# A Nanobody at a Helical Glutamate of a Phage Tail Assembly Protein

A glutamate projecting from a helix, with a tyrosine and two leucines nearby, marked the site on the target, a phage tail assembly protein from Nitrosomonadales. The binder was a nanobody, and each round compared a changed version with the incumbent, the best design so far. All structures and effects described here came from computation, and none from experiment.

Target: MAFKLAVSETYPHAVIVQLPGEKTPRKLELDFYRLSQAQLTDLSARSRAGEIDDKQFGREVVAGWSGKAVTDEAGDAIEFSASALEQLLEVYPVPASIVTAFYESIGGAKQKN

Starting nanobody: QVQLQESGGGLVQAGGSLRLSCAASGSIDYINPMGWYRQAPGKEREFVAGIIRTILTHYADSVKGRFTISRDNAKNTVYLQMNSLKPEDTAVYYCAVRKKPSFRLLQRGDENSLYWGQGTQVTVSS

Predicted structure:
């Protein structure tokens, strides 16, 4: 069976978000960019150096979402946009949850803290 | 409406460097892919480099290793650092931004989906 070199540019992944005061974690279904080896190395180096924080990490890796992955107060879907992503990233602890989930999605151990 | 303002072009000797800048204004933001195309006299406009966010970059084969595209995280400004310039790089360089947010990189054949700048001339003398 041959390995097909062409791969999708994005992939879906569930981000588990434990909100303060809630008993059950929430699932946040996001689309992540499929980073090349070089891009992943660059992103990880910048994160380790403190050049980007978790919110900026989210801005780099979140390609979008679909359906009712993110909803307003009334339960209506919020379409992906830069503004919507900024609102999502202001919800503690969504940025850190995205970092953890991203590293899990690529098969690596999540980085220590 | 989107406006693109290029700057940084000029005349340079072979082996030299130039840095192009392009500021975008209007209804676009950091999720809109941006990039550079160029057109030499008598030739079709060709893709040079593209970027999504700040880390998703790609280049035409003819410029890999010599040109670096970058983007300001807080602004809709894209840059093209051009090193080791050759006479073959002589062209009008156009900044472009995709009309809609997209996860796809800019590439050849996308021209009708882009907003374009007015262009800036780069001339490399031997």
């Amino acid at each position: 069976m041959a390995f097909k070199l062409a791969v999708s540019e994005t992939y879906p992944h569930a981000v588990i978000v434990q909100l303060p005061g809630e008993k059950t974690p929430r699932k946040l279904e996001l689309d992540f960019y499929r980073l090349s080896q070089a891009q992943l190395t660059d992103l990880s180096a910048r994160s380790r150096a403190g050049e980007i924080d978790d919110k900026q990490f989210g801005r780099e890796v979140v390609a979008g979402w679909s359906g009712k992955a993110v909803t307003d107060e009334a339960g209506d879907a919020i379409e992906f946009s830069a503004s919507a992503l900024e609102q999502l990233l202001e919800v503690y602890p969504v940025p850190a949850s995205i970092v953890t989930a991203f590293y899990e999605s690529i098969g690596g151990a999540k980085q220590k803290n | 409406q989107v406006q693109l303002q290029e700057s940084g072009g000029g005349l340079v000797q072979a082996g030299g460097s130039l840095r192009l800048s392009c500021a975008a204004s209007g209804s676009i933001d950091y999720i809109n892919p941006m990039g550079w195309y160029r057109q030499a006299p008598g030739k079709e406009r060709e893709f040079v480099a593209g970027i999504i966010r700040t880390i998703l970059t790609h280049y035409a084969d003819s410029v890999k290793g010599r040109f670096t595209i970058s983007r300001d995280n807080a602004k809709n400004t894209v840059y093209l650092q051009m090193n080791s310039l050759k006479p073959e790089d002589t062209a009008v360089y156009y900044c472009a931004v995709r009309k809609k947010p997209s996860f796809r990189l800019l590439q050849r054949g996308d021209e009708n989906s882009l907003y374009w700048g007015q262009g800036t001339q780069v001339t490399v003398s031997s």

Residues were numbered sequentially along each chain, without an antibody numbering scheme.

The glutamate, target Glu60, faced the nanobody's CDR2 loop, accepting hydrogen bonds from Thr54 and the backbone of Ile55. In that loop, Ile55 lay against target Leu35 and Leu43, while Arg53 and Leu56 met target Tyr33. In CDR1, Asp29, Tyr30 and Ile31 gathered around target Ala82. From CDR3, Phe103 rested on target Glu9, Thr10 and Tyr33.

## 1. Position 55

Changing binder isoleucine 55 to tyrosine was predicted to destabilize the complex greatly. The isoleucine had fitted against target Leu35, Leu43 and Glu60, whereas the variant could not be placed reliably. A long, rigid phenol was probably a poor match for a space that suited a compact aliphatic group.

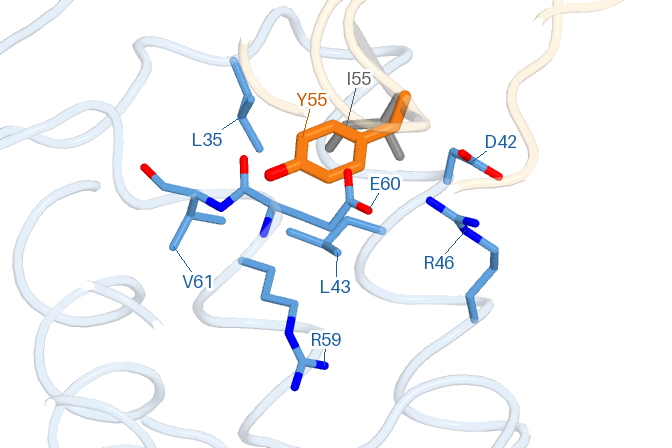
Isoleucine 55 (gray) to tyrosine (orange), laid onto the earlier pose, with target residues in blue, including Leu35, Leu43 and Glu60. Dashes in these pictures mark polar contacts in a single prediction; the text goes by what most predictions agree on, which may be fewer bonds.

## 2. Position 55

The change of binder isoleucine 55 to aspartate also brought a large predicted destabilization, and no trustworthy binding geometry emerged. Aspartate offered the target's leucines little nonpolar surface, and its negative charge may have been repelled by target Glu60.

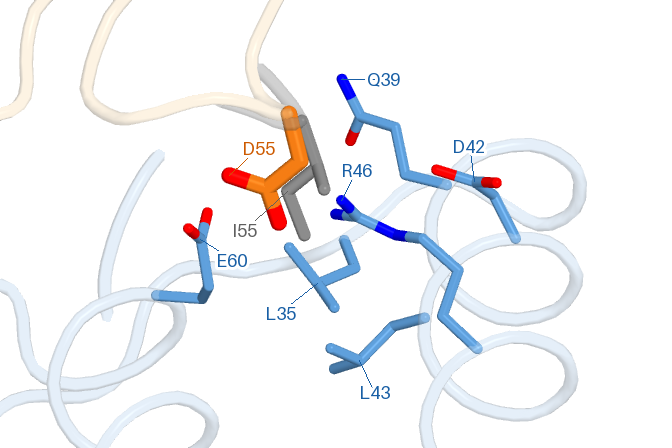
Isoleucine 55 to aspartate on the earlier pose, near target Leu35, Leu43, Arg46 and Glu60.

## 3. Positions 30 and 56

Together, binder tyrosine 30 to methionine and leucine 56 to phenylalanine were predicted to destabilize the complex severely. Tyr30 had lain against target Arg59, Ala82, Leu85 and Glu86, with a hydrogen bond to the last, and Leu56 had touched target Tyr33. The variant's placement was uncertain. Losing a ring in CDR1 or gaining one in CDR2 could each have been responsible.

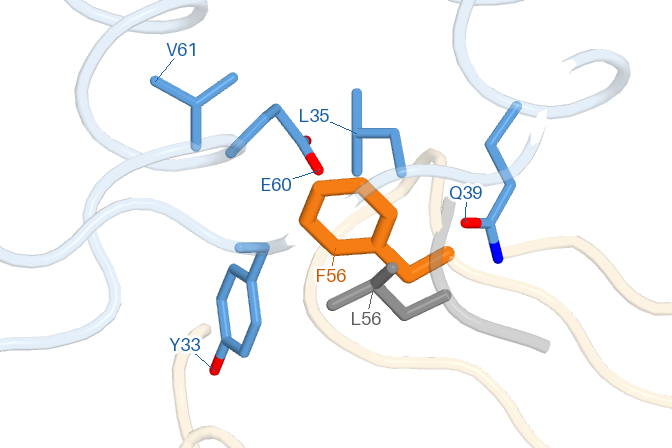
Leucine 56 to phenylalanine, with target Tyr33, Leu35, Gln39 and Glu60.

## 4. Position 30

Strong destabilization was predicted for binder tyrosine 30 to lysine, and the new contacts could not be defined. Although lysine might in principle have paired with target Glu86, it lacked the broad face that had covered target Ala82 and Leu85. That loss, perhaps with repulsion from target Arg59, was the likely cause.

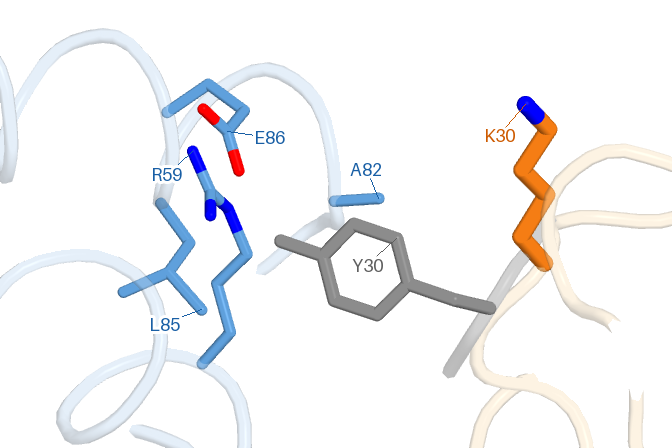
Tyrosine 30 to lysine, with target Arg59, Ala82, Leu85 and Glu86.

## 5. Position 105

Changing binder leucine 105 to glutamate, in CDR3, was predicted to stabilize the complex, and the variant replaced the starting design as incumbent. The leucine had only grazed target Glu9, and the glutamate held no lasting contact.

The nanobody shifted, however. Its Ile55 now met target Arg46 and its Pro101 met target Phe80, while Thr54 lost a hydrogen bond to target Arg46 and Leu56 left target Tyr33. The benefit may have come from this reseating, since no direct interaction of the glutamate explained it.

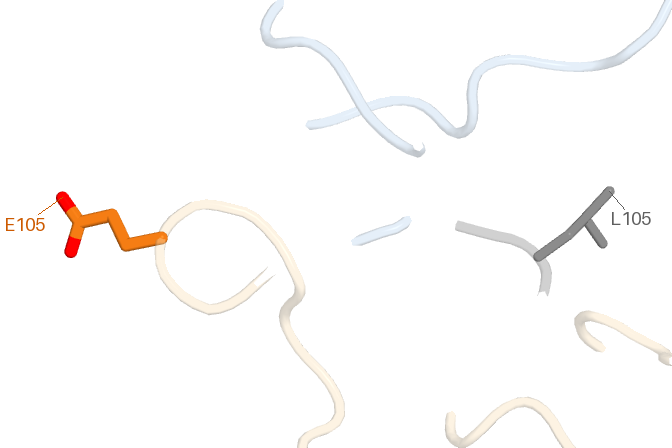
Leucine 105 to glutamate, with the old binder laid onto the new pose and no target residue near enough to draw.

## 6. Position 55

Binder isoleucine 55 to arginine was predicted to destabilize the complex sharply. In the shifted incumbent, the isoleucine had contacted target Arg46, Ile52 and Glu60, keeping its backbone bond to that glutamate. The variant found no dependable orientation. Any attraction to Glu60 was apparently outweighed by placing a long, charged side chain in a nonpolar contact beside target Arg46.

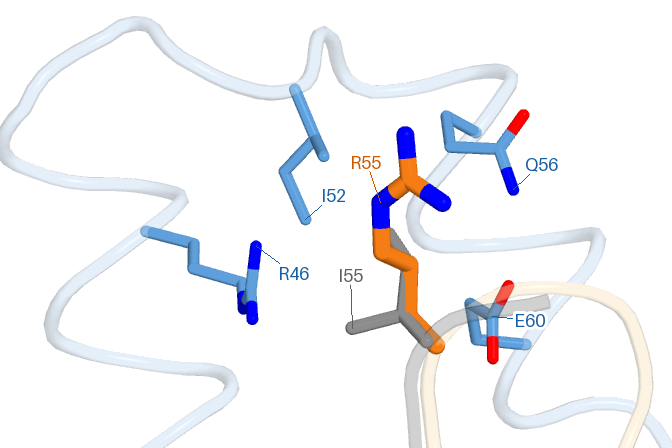
Isoleucine 55 to arginine on the earlier pose, with target Arg46, Ile52, Gln56 and Glu60.

## 7. Position 56

A large predicted destabilization followed the change of binder leucine 56 to glutamate. The leucine had by then settled among target Leu35, Gln39 and Leu43, with its backbone bonded to target Glu60. No credible arrangement was obtained for the variant, plausibly because a carboxylate would have had to shed water among leucines and sit near another acid.

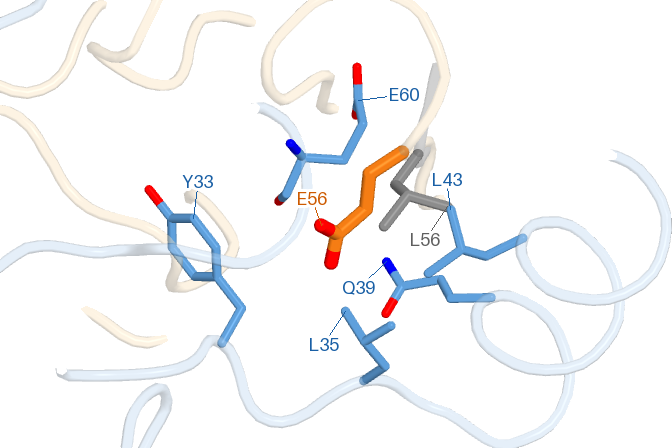
Leucine 56 to glutamate on the earlier pose, with target Tyr33, Leu35, Gln39, Leu43 and Glu60.

## 8. Position 101

Changing binder proline 101 to valine left predicted stability about the same, and the incumbent stayed. The proline had rested on target Phe80, whereas valine made no persistent contact. Neither that contact nor proline's rigidity seemed to contribute much.

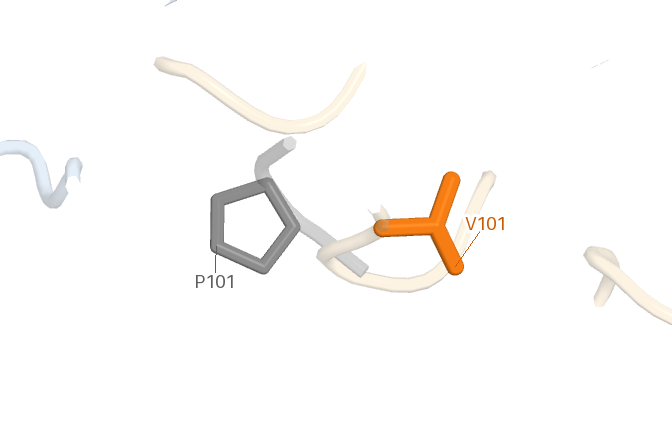
Proline 101 to valine, with the old binder laid onto the new pose and no target residue within drawing range.

## 9. Positions 102 and 104

Binder serine 102 to leucine and arginine 104 to histidine were jointly predicted to be roughly neutral, and neither was kept. Position 102 only brushed the target with either side chain. Arg104 had formed a salt bridge with target Asp31; in its place, the backbones of binder His104 and Phe103 bonded to target Glu9. The loss and the gains may have offset each other.

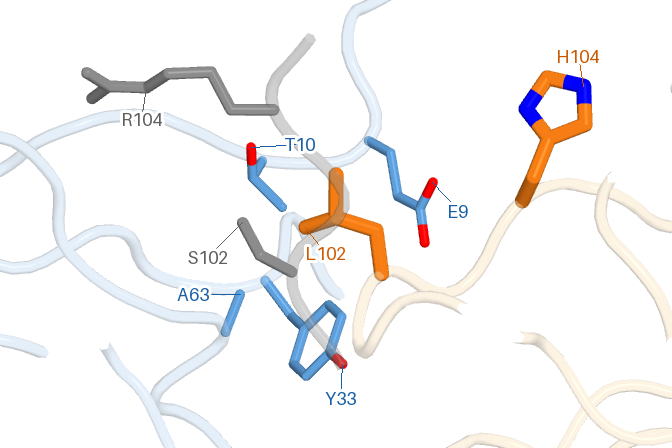
Serine 102 to leucine and arginine 104 to histidine, with the old binder laid onto the new pose beside target Glu9, Thr10, Tyr33 and Ala63.

## 10. Positions 30 and 33

The pairing of binder tyrosine 30 to tryptophan with proline 33 to alanine was predicted to stabilize the complex, and both joined Glu105 in the incumbent. Trp30 covered the same target residues as tyrosine, Arg59, Ala82, Leu85 and Glu86, without the hydrogen bond to Glu86. Binder Ala33 gave up the proline's faint contact with target Tyr33. Elsewhere, binder Leu56 returned to that tyrosine and Pro101 left target Phe80.

An aromatic face thus seemed to matter more at position 30 than a hydroxyl. The larger ring, a freer backbone at position 33, or both could have supplied the gain.

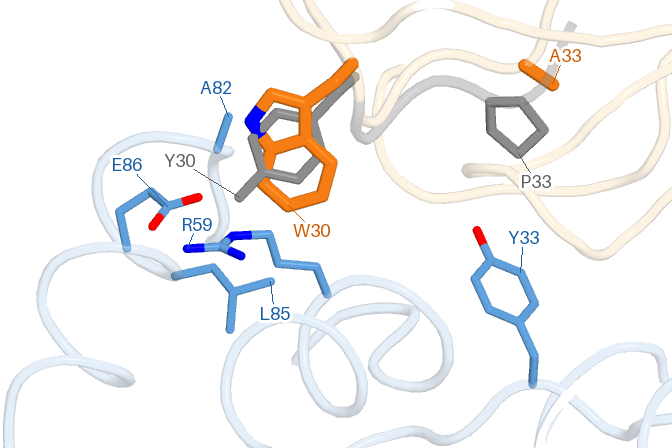
Tyrosine 30 to tryptophan and proline 33 to alanine, with target Tyr33, Arg59, Ala82, Leu85 and Glu86.

## 11. Positions 55 and 102

Binder isoleucine 55 to serine, combined with serine 102 to tyrosine, was predicted to destabilize the complex heavily. Ile55 had pressed against target Leu43, Arg46 and Glu60, while Ser102 had merely skimmed target Ala63. The variant's binding mode was unresolved. Earlier rounds pointed to the loss of isoleucine's nonpolar surface, though the new tyrosine could not be cleared.

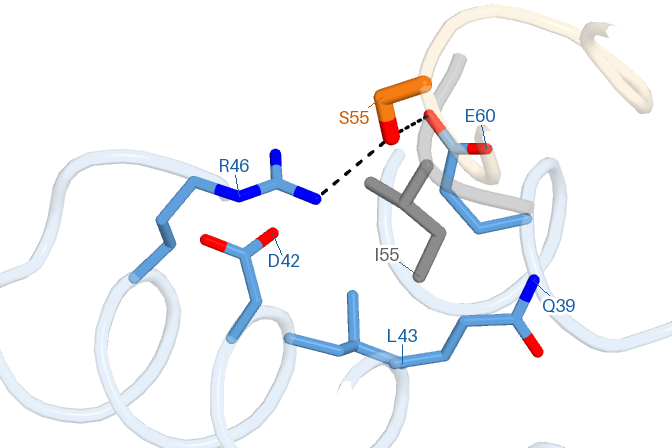
Isoleucine 55 to serine, with target Gln39, Asp42, Leu43, Arg46 and Glu60.

## 12. Positions 53 and 108

Severe destabilization was predicted for binder arginine 53 to tyrosine with arginine 108 to alanine. Arg53 had hydrogen-bonded to target Tyr33 and to the backbone of target Arg59 and Val62, whereas Arg108 had no regular partner. The variant could not be positioned with confidence. Tyrosine's inability to reproduce a guanidinium group's spread of donors was the likelier cause, although the changes were not separated.

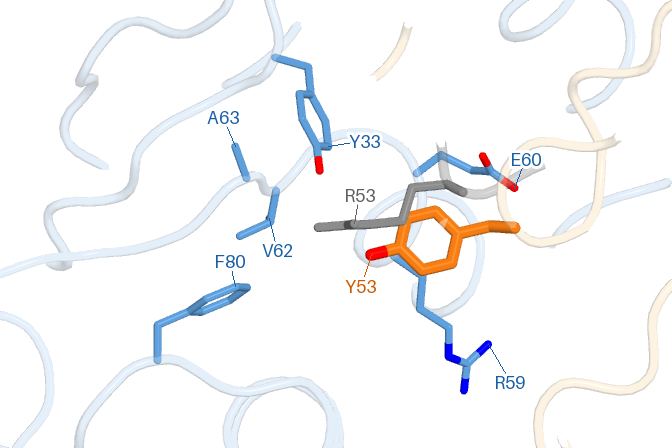
Arginine 53 to tyrosine, among target residues including Tyr33, Arg59, Glu60 and Val62.

## 13. Positions 98 and 103

Changing binder arginine 98 to isoleucine and phenylalanine 103 to leucine was predicted to stabilize the complex, and both were carried forward. Position 98 had no sustained target contact before or after. Phe103 had by then only glanced off target Glu9 and Tyr33, but Leu103 bonded to Glu9 through its backbone.

Further hydrogen bonds joined the backbone of binder Pro101 to target Tyr33, binder Ser102 to target Glu9, and binder Arg104 to the backbone of target Val7. Binder Leu56 lost touch with target Gln39. CDR3 appeared to have settled more closely, through either change or both.

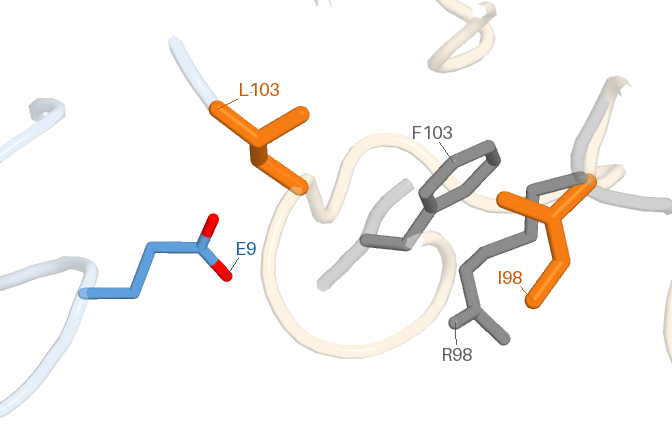
Phenylalanine 103 to leucine and arginine 98 to isoleucine, with the old binder laid onto the new pose and target Glu9 drawn.

## 14. Positions 108 and 113

With binder arginine 108 changed to lysine and serine 113 to asparagine, predicted stability was essentially unaltered, so the incumbent remained. Neither CDR3 position engaged the target consistently in either form, which fitted the neutral result.

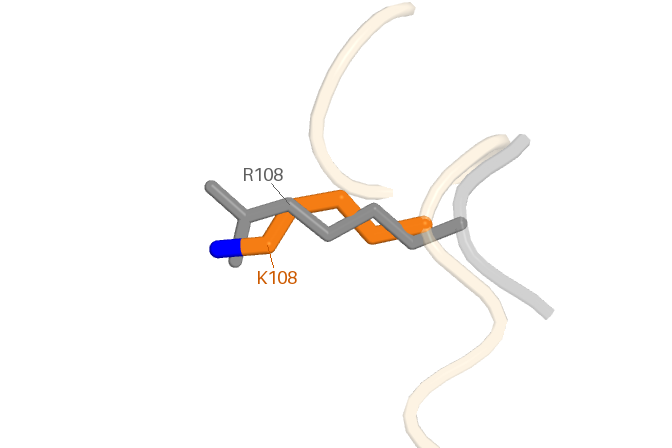
Arginine 108 to lysine, with no target residue close enough to show.

## 15. Positions 55 and 56

Binder isoleucine 55 to glutamine and leucine 56 to arginine were together predicted to destabilize the complex greatly. Ile55 had contacted target Leu43 and Glu60, and Leu56 had covered target Tyr33 and Leu35. No reliable model of the new interface emerged. Two polar side chains presumably suited this largely nonpolar patch poorly, though their separate shares were unknown.

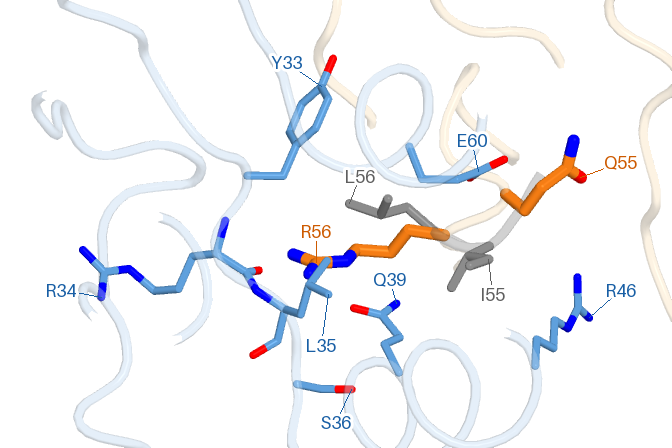
Isoleucine 55 to glutamine and leucine 56 to arginine on the earlier pose, near target Tyr33, Leu35, Arg46 and Glu60.

## 16. Position 114

The change of binder leucine 114 to asparagine was predicted to stabilize the complex and was retained. Neither side chain kept contact with the target. Binder Thr54 regained its hydrogen bond to target Arg46, while those from binder Arg53, Ser102 and Arg104 to target Tyr33, Glu9 and Val7, respectively, disappeared. These contacts did not explain the improvement.

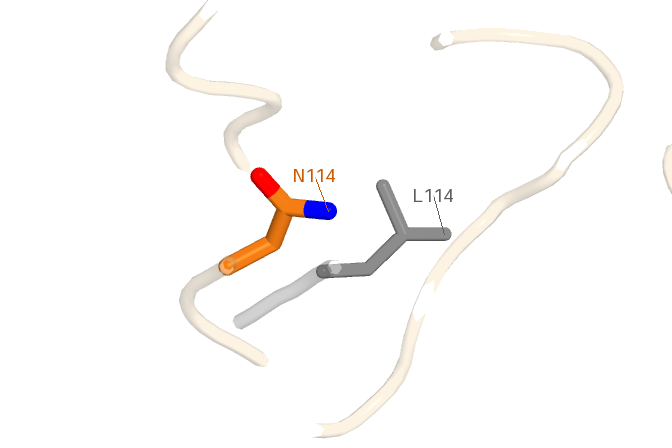
Leucine 114 to asparagine, with no target residue near enough to appear.

## The resulting design and the site's preferences

The round 16 variant was the best overall, with a complex predicted to be far more stable than the starting one. It carried Trp30, Ala33, Ile98, Leu103, Glu105 and Asn114.

Final nanobody: QVQLQESGGGLVQAGGSLRLSCAASGSIDWINAMGWYRQAPGKEREFVAGIIRTILTHYADSVKGRFTISRDNAKNTVYLQMNSLKPEDTAVYYCAVIKKPSLRELQRGDENSNYWGQGTQVTVSS

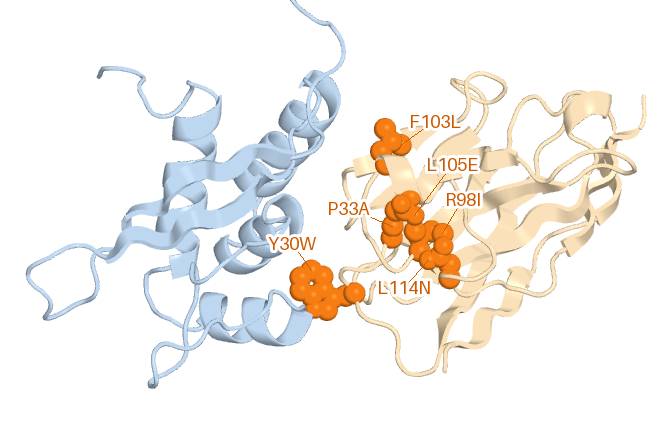
The whole final complex, with the target pale blue, the binder pale orange and the side chains that differ from the start as orange spheres.

The predictions favored an intact CDR2 around target Glu60. That meant arginine at binder position 53 to bond with the backbone of target Arg59 and Val62, threonine at 54 to bond with target Glu60 and Arg46, and branched aliphatic side chains at 55 and 56 against target Tyr33, Leu35 and Leu43. At binder position 30 they favored an aromatic ring over target Arg59, Ala82 and Leu85. CDR3 was more permissive, ultimately meeting target Glu9 and Tyr33 through its backbone, and several retained changes there lay outside direct contact.

The changes to avoid, on these predictions, were a charge or a bulky ring at binder position 55, an acid at 56 and lysine at 30. Neutral polar residues at 55 and the loss of binder Arg53 also looked unfavorable, though that evidence came only from paired changes.